Student: What is the target, and where does the binder sit on it?

Tutor: It is the sugar-specific transcriptional regulator TrmB from Halobacteria, or possibly one domain of it. A 75-residue minibinder lies against several of its helices and the neighbouring loops. All structures and binding effects here are model predictions, and experiments might show something different.

Student: The target sequence is: MTDVDESPTSVATDWTDDRTTFQRVYDVLVGTTDSASAQQFAEWADCSETGARKALEQLVEMGIATRTETRPATYRRNPSYFRWKRIERLAADHDVSELRTRLEELLAEDNALQEEYGVPEPDAVVVGEDPSSDHDELHERWDDLSTWRTIRRDITLVQRAIQRAESRSDRRARA

The binder starts as: SFEAILKEMEEKVAQYKGGDAAKMRPVYRRFLKKYEAGELTPEEAAALAKEFNEEYEKLKREIKDGDFDKEEARQ

In silico complex, binder last:
Amino acid sequence: MTDVDESPTSVATDWTDDRTTFQRVYDVLVGTTDSASAQQFAEWADCSETGARKALEQLVEMGIATRTETRPATYRRNPSYFRWKRIERLAADHDVSELRTRLEELLAEDNALQEEYGVPEPDAVVVGEDPSSDHDELHERWDDLSTWRTIRRDITLVQRAIQRAESRSDRRARA
Amino acid sequence: SFEAILKEMEEKVAQYKGGDAAKMRPVYRRFLKKYEAGELTPEEAAALAKEFNEEYEKLKREIKDGDFDKEEARQ
Repeated sequence: MTDVDESPTSVATDWTDDRTTFQRVYDVLVGTTDSASAQQFAEWADCSETGARKALEQLVEMGIATRTETRPATYRRNPSYFRWKRIERLAADHDVSELRTRLEELLAEDNALQEEYGVPEPDAVVVGEDPSSDHDELHERWDDLSTWRTIRRDITLVQRAIQRAESRSDRRARA
Repeated sequence: SFEAILKEMEEKVAQYKGGDAAKMRPVYRRFLKKYEAGELTPEEAAALAKEFNEEYEKLKREIKDGDFDKEEARQ
């Protein structure tokens, strides 16, 4: 194929042309953390609302998505399913010593933030209400707290992955 | 130019795989459709570019926050 360099459409076209409706809805579900209606998923996945809803309901039945009882119903990825999937992947892809090194790094970052803010956790930080506060300084503080919350979630996740990796190693050694 | 804006949108969409670019793709597709039809005004181009950049910045913040669930699903 000796096409002229008209590549502007190839990225969007490749994703749509090469994927079924179900695959596109799944990709969108994975790519967003917020709940959304079937209509919104249809827009993002480039499909009919009926097609999106059918795919989402199947994902709910499989346990990959959850559905709210609101009107309209909203859907999101099931955090328990994806947390389990991440734990299994970490345990499969890393040995225990690598995971422990990662845990030590996260704990060190958490401790540094505890010292910086003088509190044991990010939700204990009191944000100043001075109207004259620098917007850039407030934005940076918000970013720091968001990062700190992520670090604490990751600590828990890596701890569980260590436990899982030790269990998988035991089974592999006996096989 | 419109072509420069379009190229920038393509580069940003290409940086992310699967559903991560989902919110940006509809904006890019609307821009491209009007551009190819010769119907794109400078005001519409600016509005679409702004909308695209807003979704891009939201995505960058989500990735900076380090969502393990999202990273695993991408693999």

Each mutant is compared with the parent sequence, the best design so far. Does R25→H + L32→F enhance binding to the target?

Tutor: No, it reduces predicted binding. In the binder's second helix, R25 lies against target W15 and L32 against target T9. The mutant has no reliable placement. Histidine may lack the reach, or phenylalanine may be too bulky, but their effects cannot be separated.

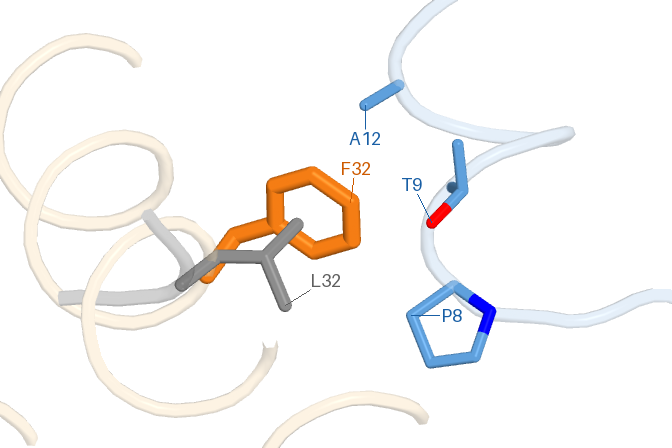
Binder L32→F, with the old side chain in gray, the new one in orange, and target P8, T9 and A12 in blue. The close-ups each come from a single predicted structure, whose polar contacts are dashed; the text follows the consensus of the predictions, so the two can differ.

Student: Would Y28→W leave the binder binding any differently from the parent sequence?

Tutor: No, essentially no differently in the prediction. Both rings rest on target A12, and the larger one seems to add nothing. Y28 stays.

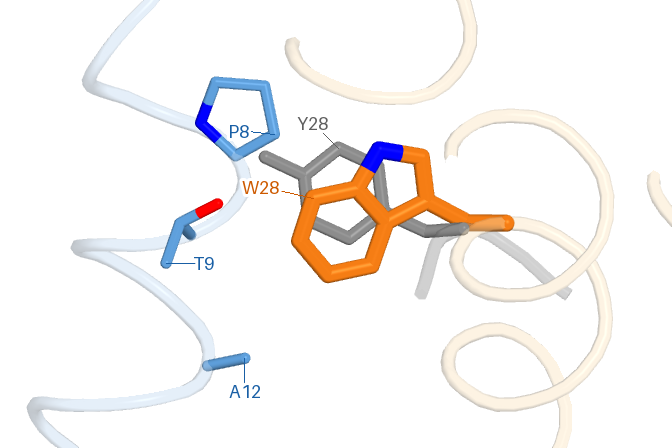
Binder Y28→W beside target P8, T9 and A12.

Student: Does K23→E raise, lower or preserve binding?

Tutor: It lowers predicted binding. Binder K23, in the second helix, lies against target W44, and with glutamate the binder's position becomes uncertain. Lysine's long hydrocarbon stem probably suits an indole ring better than a shorter, negatively charged side chain does.

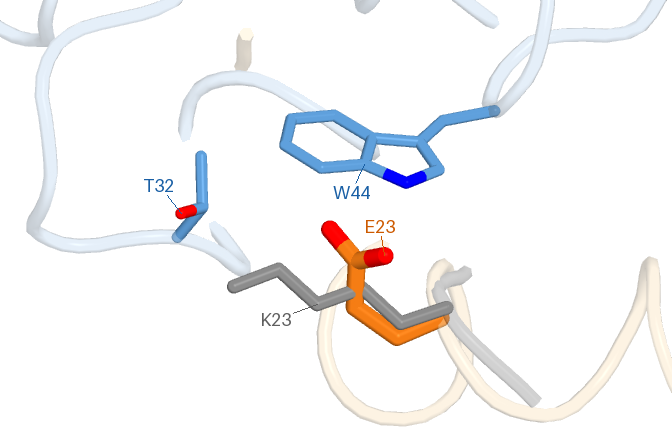
Binder K23→E, overlaid on the parent's pose, with target T32 and W44.

Student: Will the target be bound less tightly after D65→E?

Tutor: No, it is expected to be bound about as tightly. In the binder's third helix, D65 hydrogen-bonds to target S146, whereas E65 makes a backbone hydrogen bond with target T150. That looks like an even exchange, and D65 is kept.

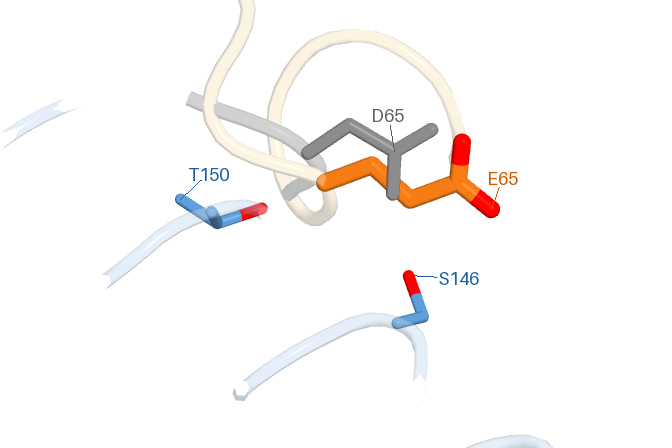
Binder D65→E near target S146 and T150.

Student: Does E10→I make the association less stable?

Tutor: Yes, the modelled association becomes less stable. E10, in the binder's first helix, has no consistent target contact, and the mutant cannot be placed with confidence. The contacts do not explain this loss.

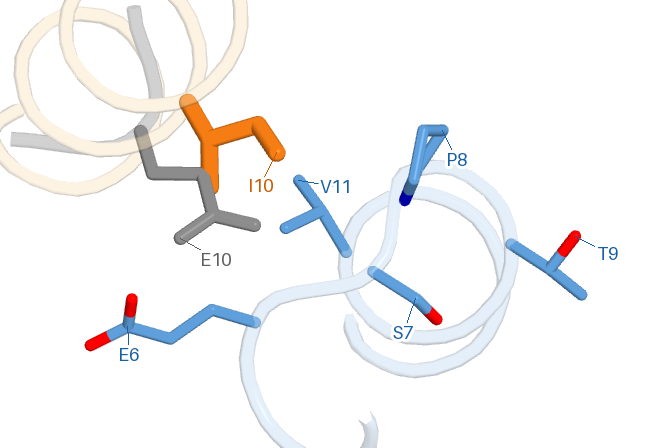
Binder E10→I with target E6, S7, P8, T9 and V11.

Student: True or false: relative to the parent sequence, D20→Y would favor binding.

Tutor: True, and the predicted gain is large. D20, in the binder's second helix, only grazes target G31, while tyrosine packs against both V30 and G31. Glycine leaves its backbone exposed, and beside a valine this plausibly suits a flat ring better than a carboxylate. The binder also shifts, bringing its loop residue F68 against target G31, T33 and R77. This mutant becomes the parent sequence.

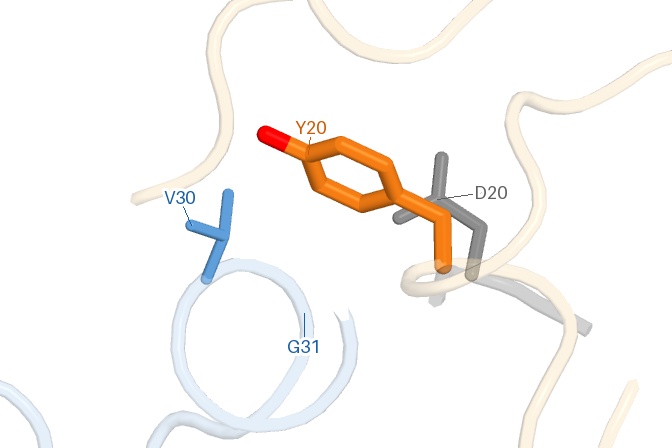
Binder D20→Y beside target V30 and G31.

Student: Does G19→N + A22→P enhance binding?

Tutor: No, it sharply reduces predicted binding. In the binder's second helix, G19 lightly brushes target D27, V28 and G31, and A22 rests on target V28. The mutant has no dependable pose. Asparagine may crowd a close approach, and proline may distort the helix; either or both could be responsible.

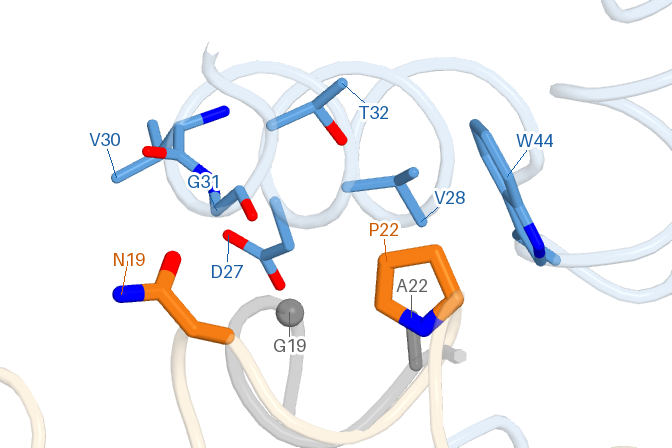
Binder G19→N + A22→P, overlaid on the parent's pose, with target D27, V28, G31 and W44.

Student: Would the Y20→A mutant bind any differently from the parent sequence?

Tutor: Yes, more weakly in the model. Alanine gives up the ring's packing on target V30 and hardly reaches G31. Binder F68 loses target T33 and R77, and binder E72 loses a salt bridge to target K85. New contacts from binder K23 to target D34 and binder R25 to target A12 apparently do not compensate.

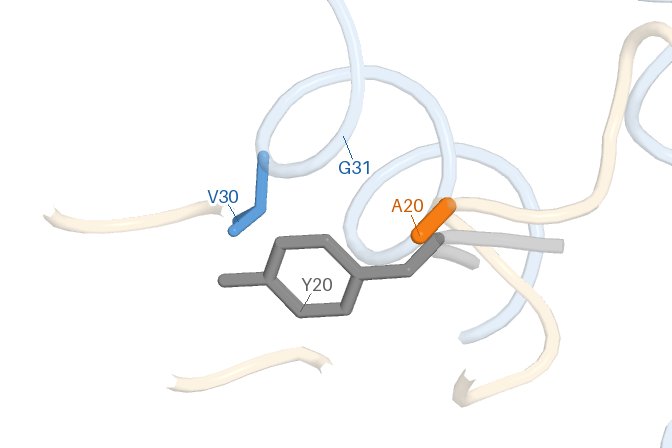
Binder Y20→A with target V30 and G31.

Student: Is binding raised, lowered or preserved by K23→N?

Tutor: Lowered, according to the prediction. Asparagine still touches target W44, as lysine does, so the contact alone does not explain it. A short polar amide may simply offer the ring less nonpolar surface.

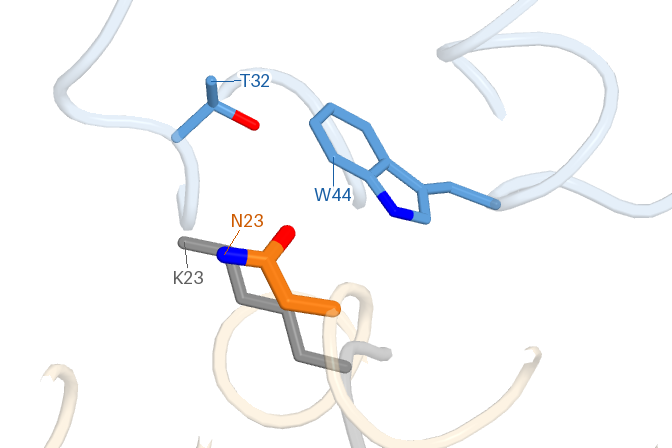
Binder K23→N near target T32 and W44.

Student: Will the target be held less tightly after Y20→T?

Tutor: Yes, less tightly, as modelled. Threonine only skims target D27 and G31, in place of tyrosine's packing on V30 and G31, and binder F68 loses target G31 and R77. Like alanine and aspartate, it seems too small to cover this patch.

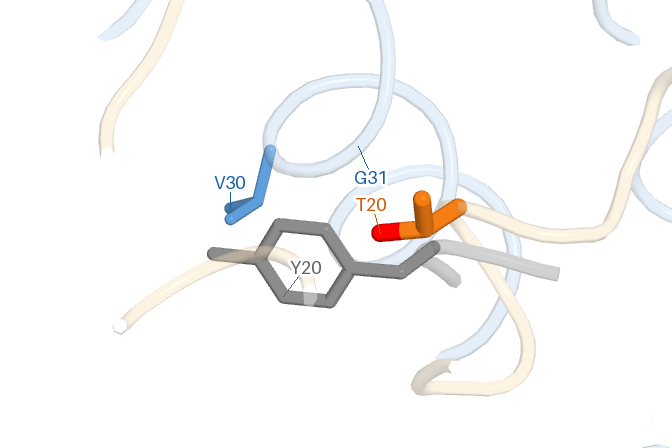
Binder Y20→T beside target V30 and G31.

Student: Does G19→W + K23→F destabilize the association?

Tutor: Yes, it is predicted to be far less stable. The parent has G19 close to target D27, V28 and G31, and K23 on target W44, but the mutant finds no convincing arrangement. Tryptophan in place of glycine could well clash, though this pair cannot assign the blame.

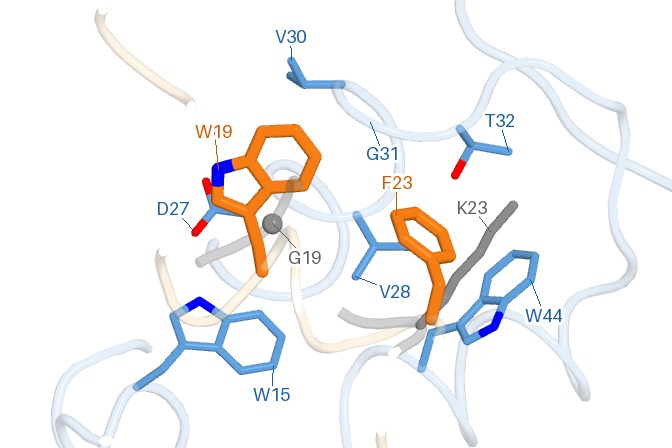
Binder G19→W + K23→F with target W15, D27, V28, G31 and W44.

Student: True or false: G66→D would favor binding over the parent sequence.

Tutor: False; predicted binding is essentially unaffected. G66, in the binder's terminal loop, scarcely meets target R86, T150 and R153. Aspartate forms a salt bridge with R86 and packs against T150, and binder A22 gains target W44. But the new charge lies near target D154, and binder E72 loses its bridge to target K85. The effects may cancel, and G66 stays.

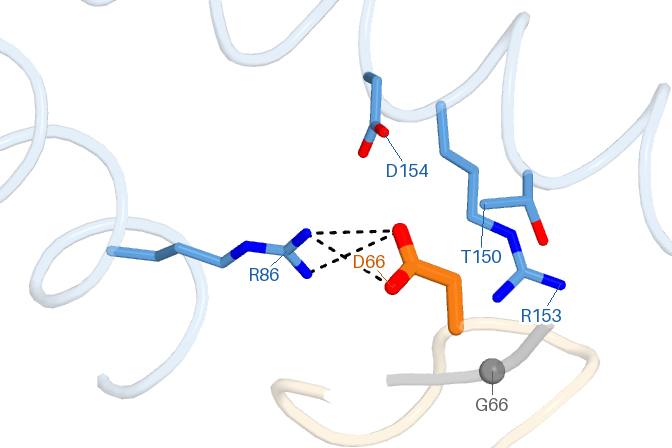
Binder G66→D among target R86, T150, R153 and D154.

Student: Does the K23→L mutant enhance binding?

Tutor: No, computed binding is about the same, so K23 remains. Leucine lies against target W44 just as lysine does, which suggests that hydrocarbon surface matters more here than positive charge.

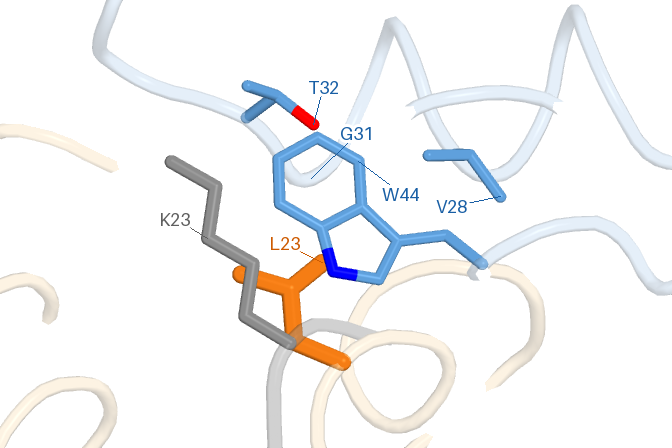
Binder K23→L with target V28, G31, T32 and W44.

Student: Would Y28→T make any difference to binding?

Tutor: No, essentially none is predicted. In this parent, Y28 rests on target T13. Threonine has no lasting contact, while binder K23 picks up target T32. The ring appears dispensable, but the parent sequence is unchanged.

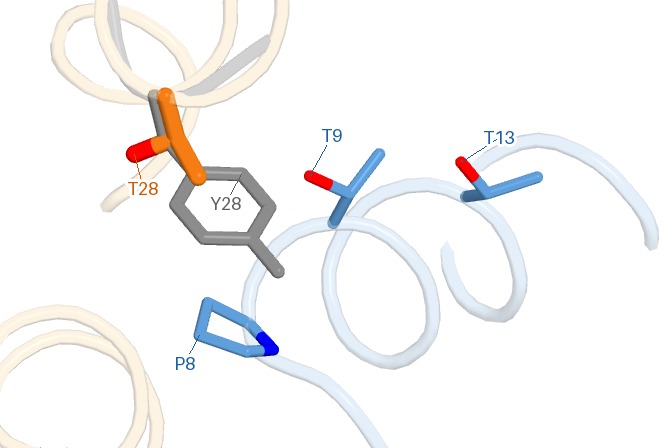
Binder Y28→T near target P8, T9 and T13.

Student: Does G19→Y raise, lower or preserve binding?

Tutor: It lowers predicted binding greatly. Glycine's close approach to target D27, V28 and G31 gives way to an uncertain placement. This time binder position 19 changes alone, and all three mutants with a side chain there fare very poorly, so there is probably little room.

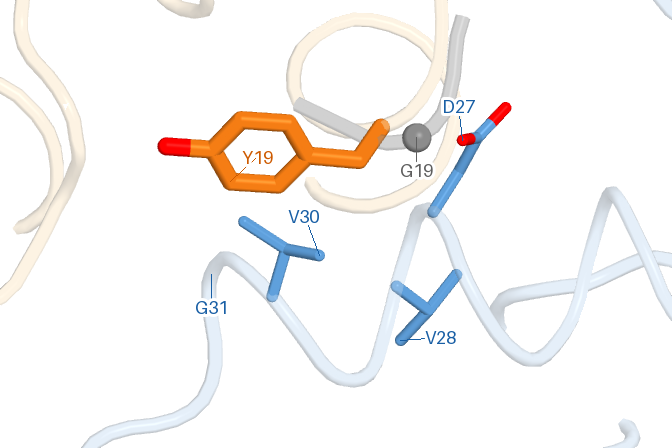
Binder G19→Y beside target D27, V28, V30 and G31.

Student: Will the target be bound less tightly after K23→P?

Tutor: No, about equally tightly in the model. Proline keeps the contact with target W44. Elsewhere, target R89 swaps its salt bridge from binder D69 to binder E72, which leaves target K85. Proline's nonpolar ring fits the pattern of leucine, and a position early in the helix may tolerate it. K23 is retained.

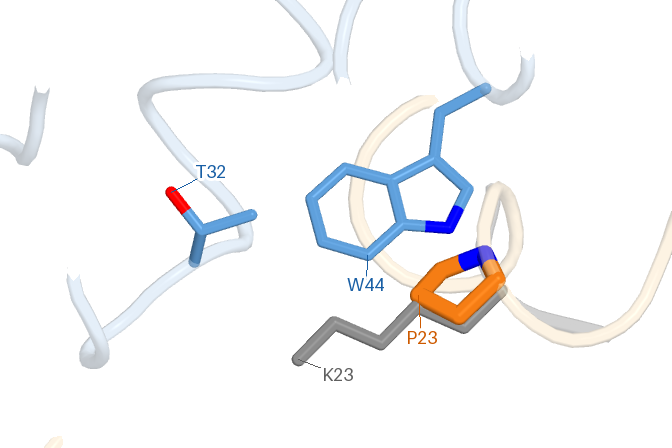
Binder K23→P with target T32 and W44.

Student: Does D65→R + E72→Q make the association less stable?

Tutor: No, it is predicted to become more stable. Binder R65 keeps the backbone hydrogen bond that D65 makes with target T150 in this parent. In the binder's loop, Q72 trades the salt bridge with target K85 for packing on target R89, and binder V13 gains target V11. Removing negative charge may suit this acidic target, but neither substitution can be credited alone. Both enter the parent sequence.

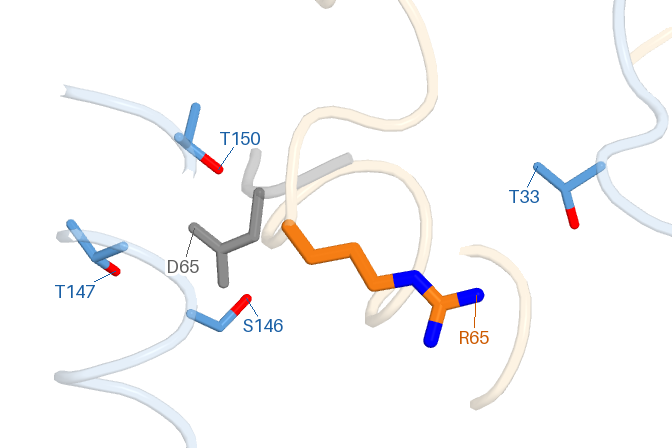
Binder D65→R near target T33, S146, T147 and T150.

Student: True or false: relative to this parent sequence, P26→A would favor binding.

Tutor: True, by the prediction. In the binder's second helix, P26 rests on target E43, whereas alanine rests on target W44. Binder R29 gains a hydrogen bond to the backbone of target E43 and packing on target D46, though binder V13 loses target V11. Alanine restores a backbone amide hydrogen, which may let the helix settle more regularly. The substitution is carried forward.

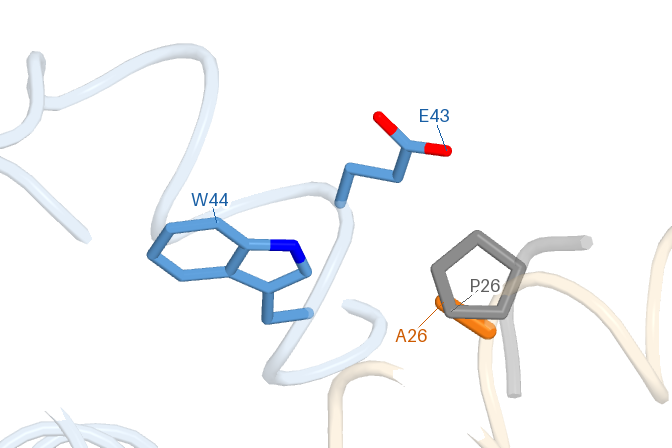
Binder P26→A beside target E43 and W44.

Student: Which design is best overall?

Tutor: The one carrying D20→Y + P26→A + D65→R + E72→Q. It is predicted to bind far better than the start, with a confidently modelled interface.

Its sequence is: SFEAILKEMEEKVAQYKGGYAAKMRAVYRRFLKKYEAGELTPEEAAALAKEFNEEYEKLKREIKRGDFDKEQARQ

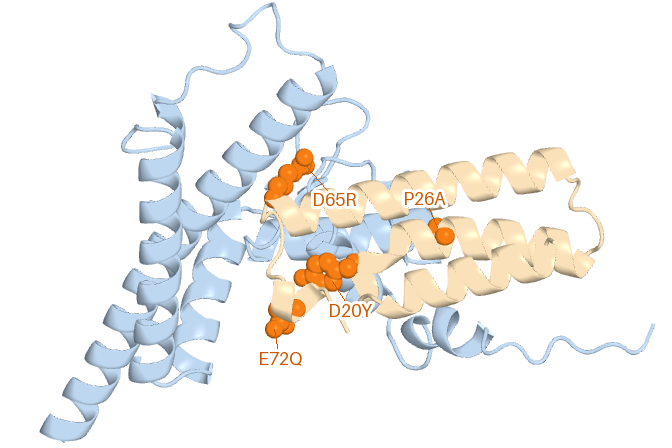
The whole final complex, with the target in pale blue, the binder in pale orange, and side chains that differ from the start as orange spheres.

Student: So what does this target want from a binder?

Tutor: The predictions favor a second helix that fits closely, with glycine at binder position 19 and a broad ring such as tyrosine at 20, covering target V30 and G31. Around target W44, they favor alanine over proline at binder position 26, and hydrocarbon surface at 23, where lysine, leucine and proline all serve. Binder A22 on target W44 and binder R25 on target W15 also belong to this face, though neither is changed alone.

Further along the binder, F68 lies against target G31, T33 and R77, and D69 pairs with target R89. Arginine at 65 together with glutamine at 72 is favored over the acidic pair. Binder position 28 tolerates both tryptophan and threonine, and a new salt bridge at 66 brings no net gain.

The predictions argue against bulk at binder position 19, small side chains at 20, and glutamate or asparagine at 23. They also disfavor isoleucine at 10 and the combination R25→H + L32→F, for less certain reasons.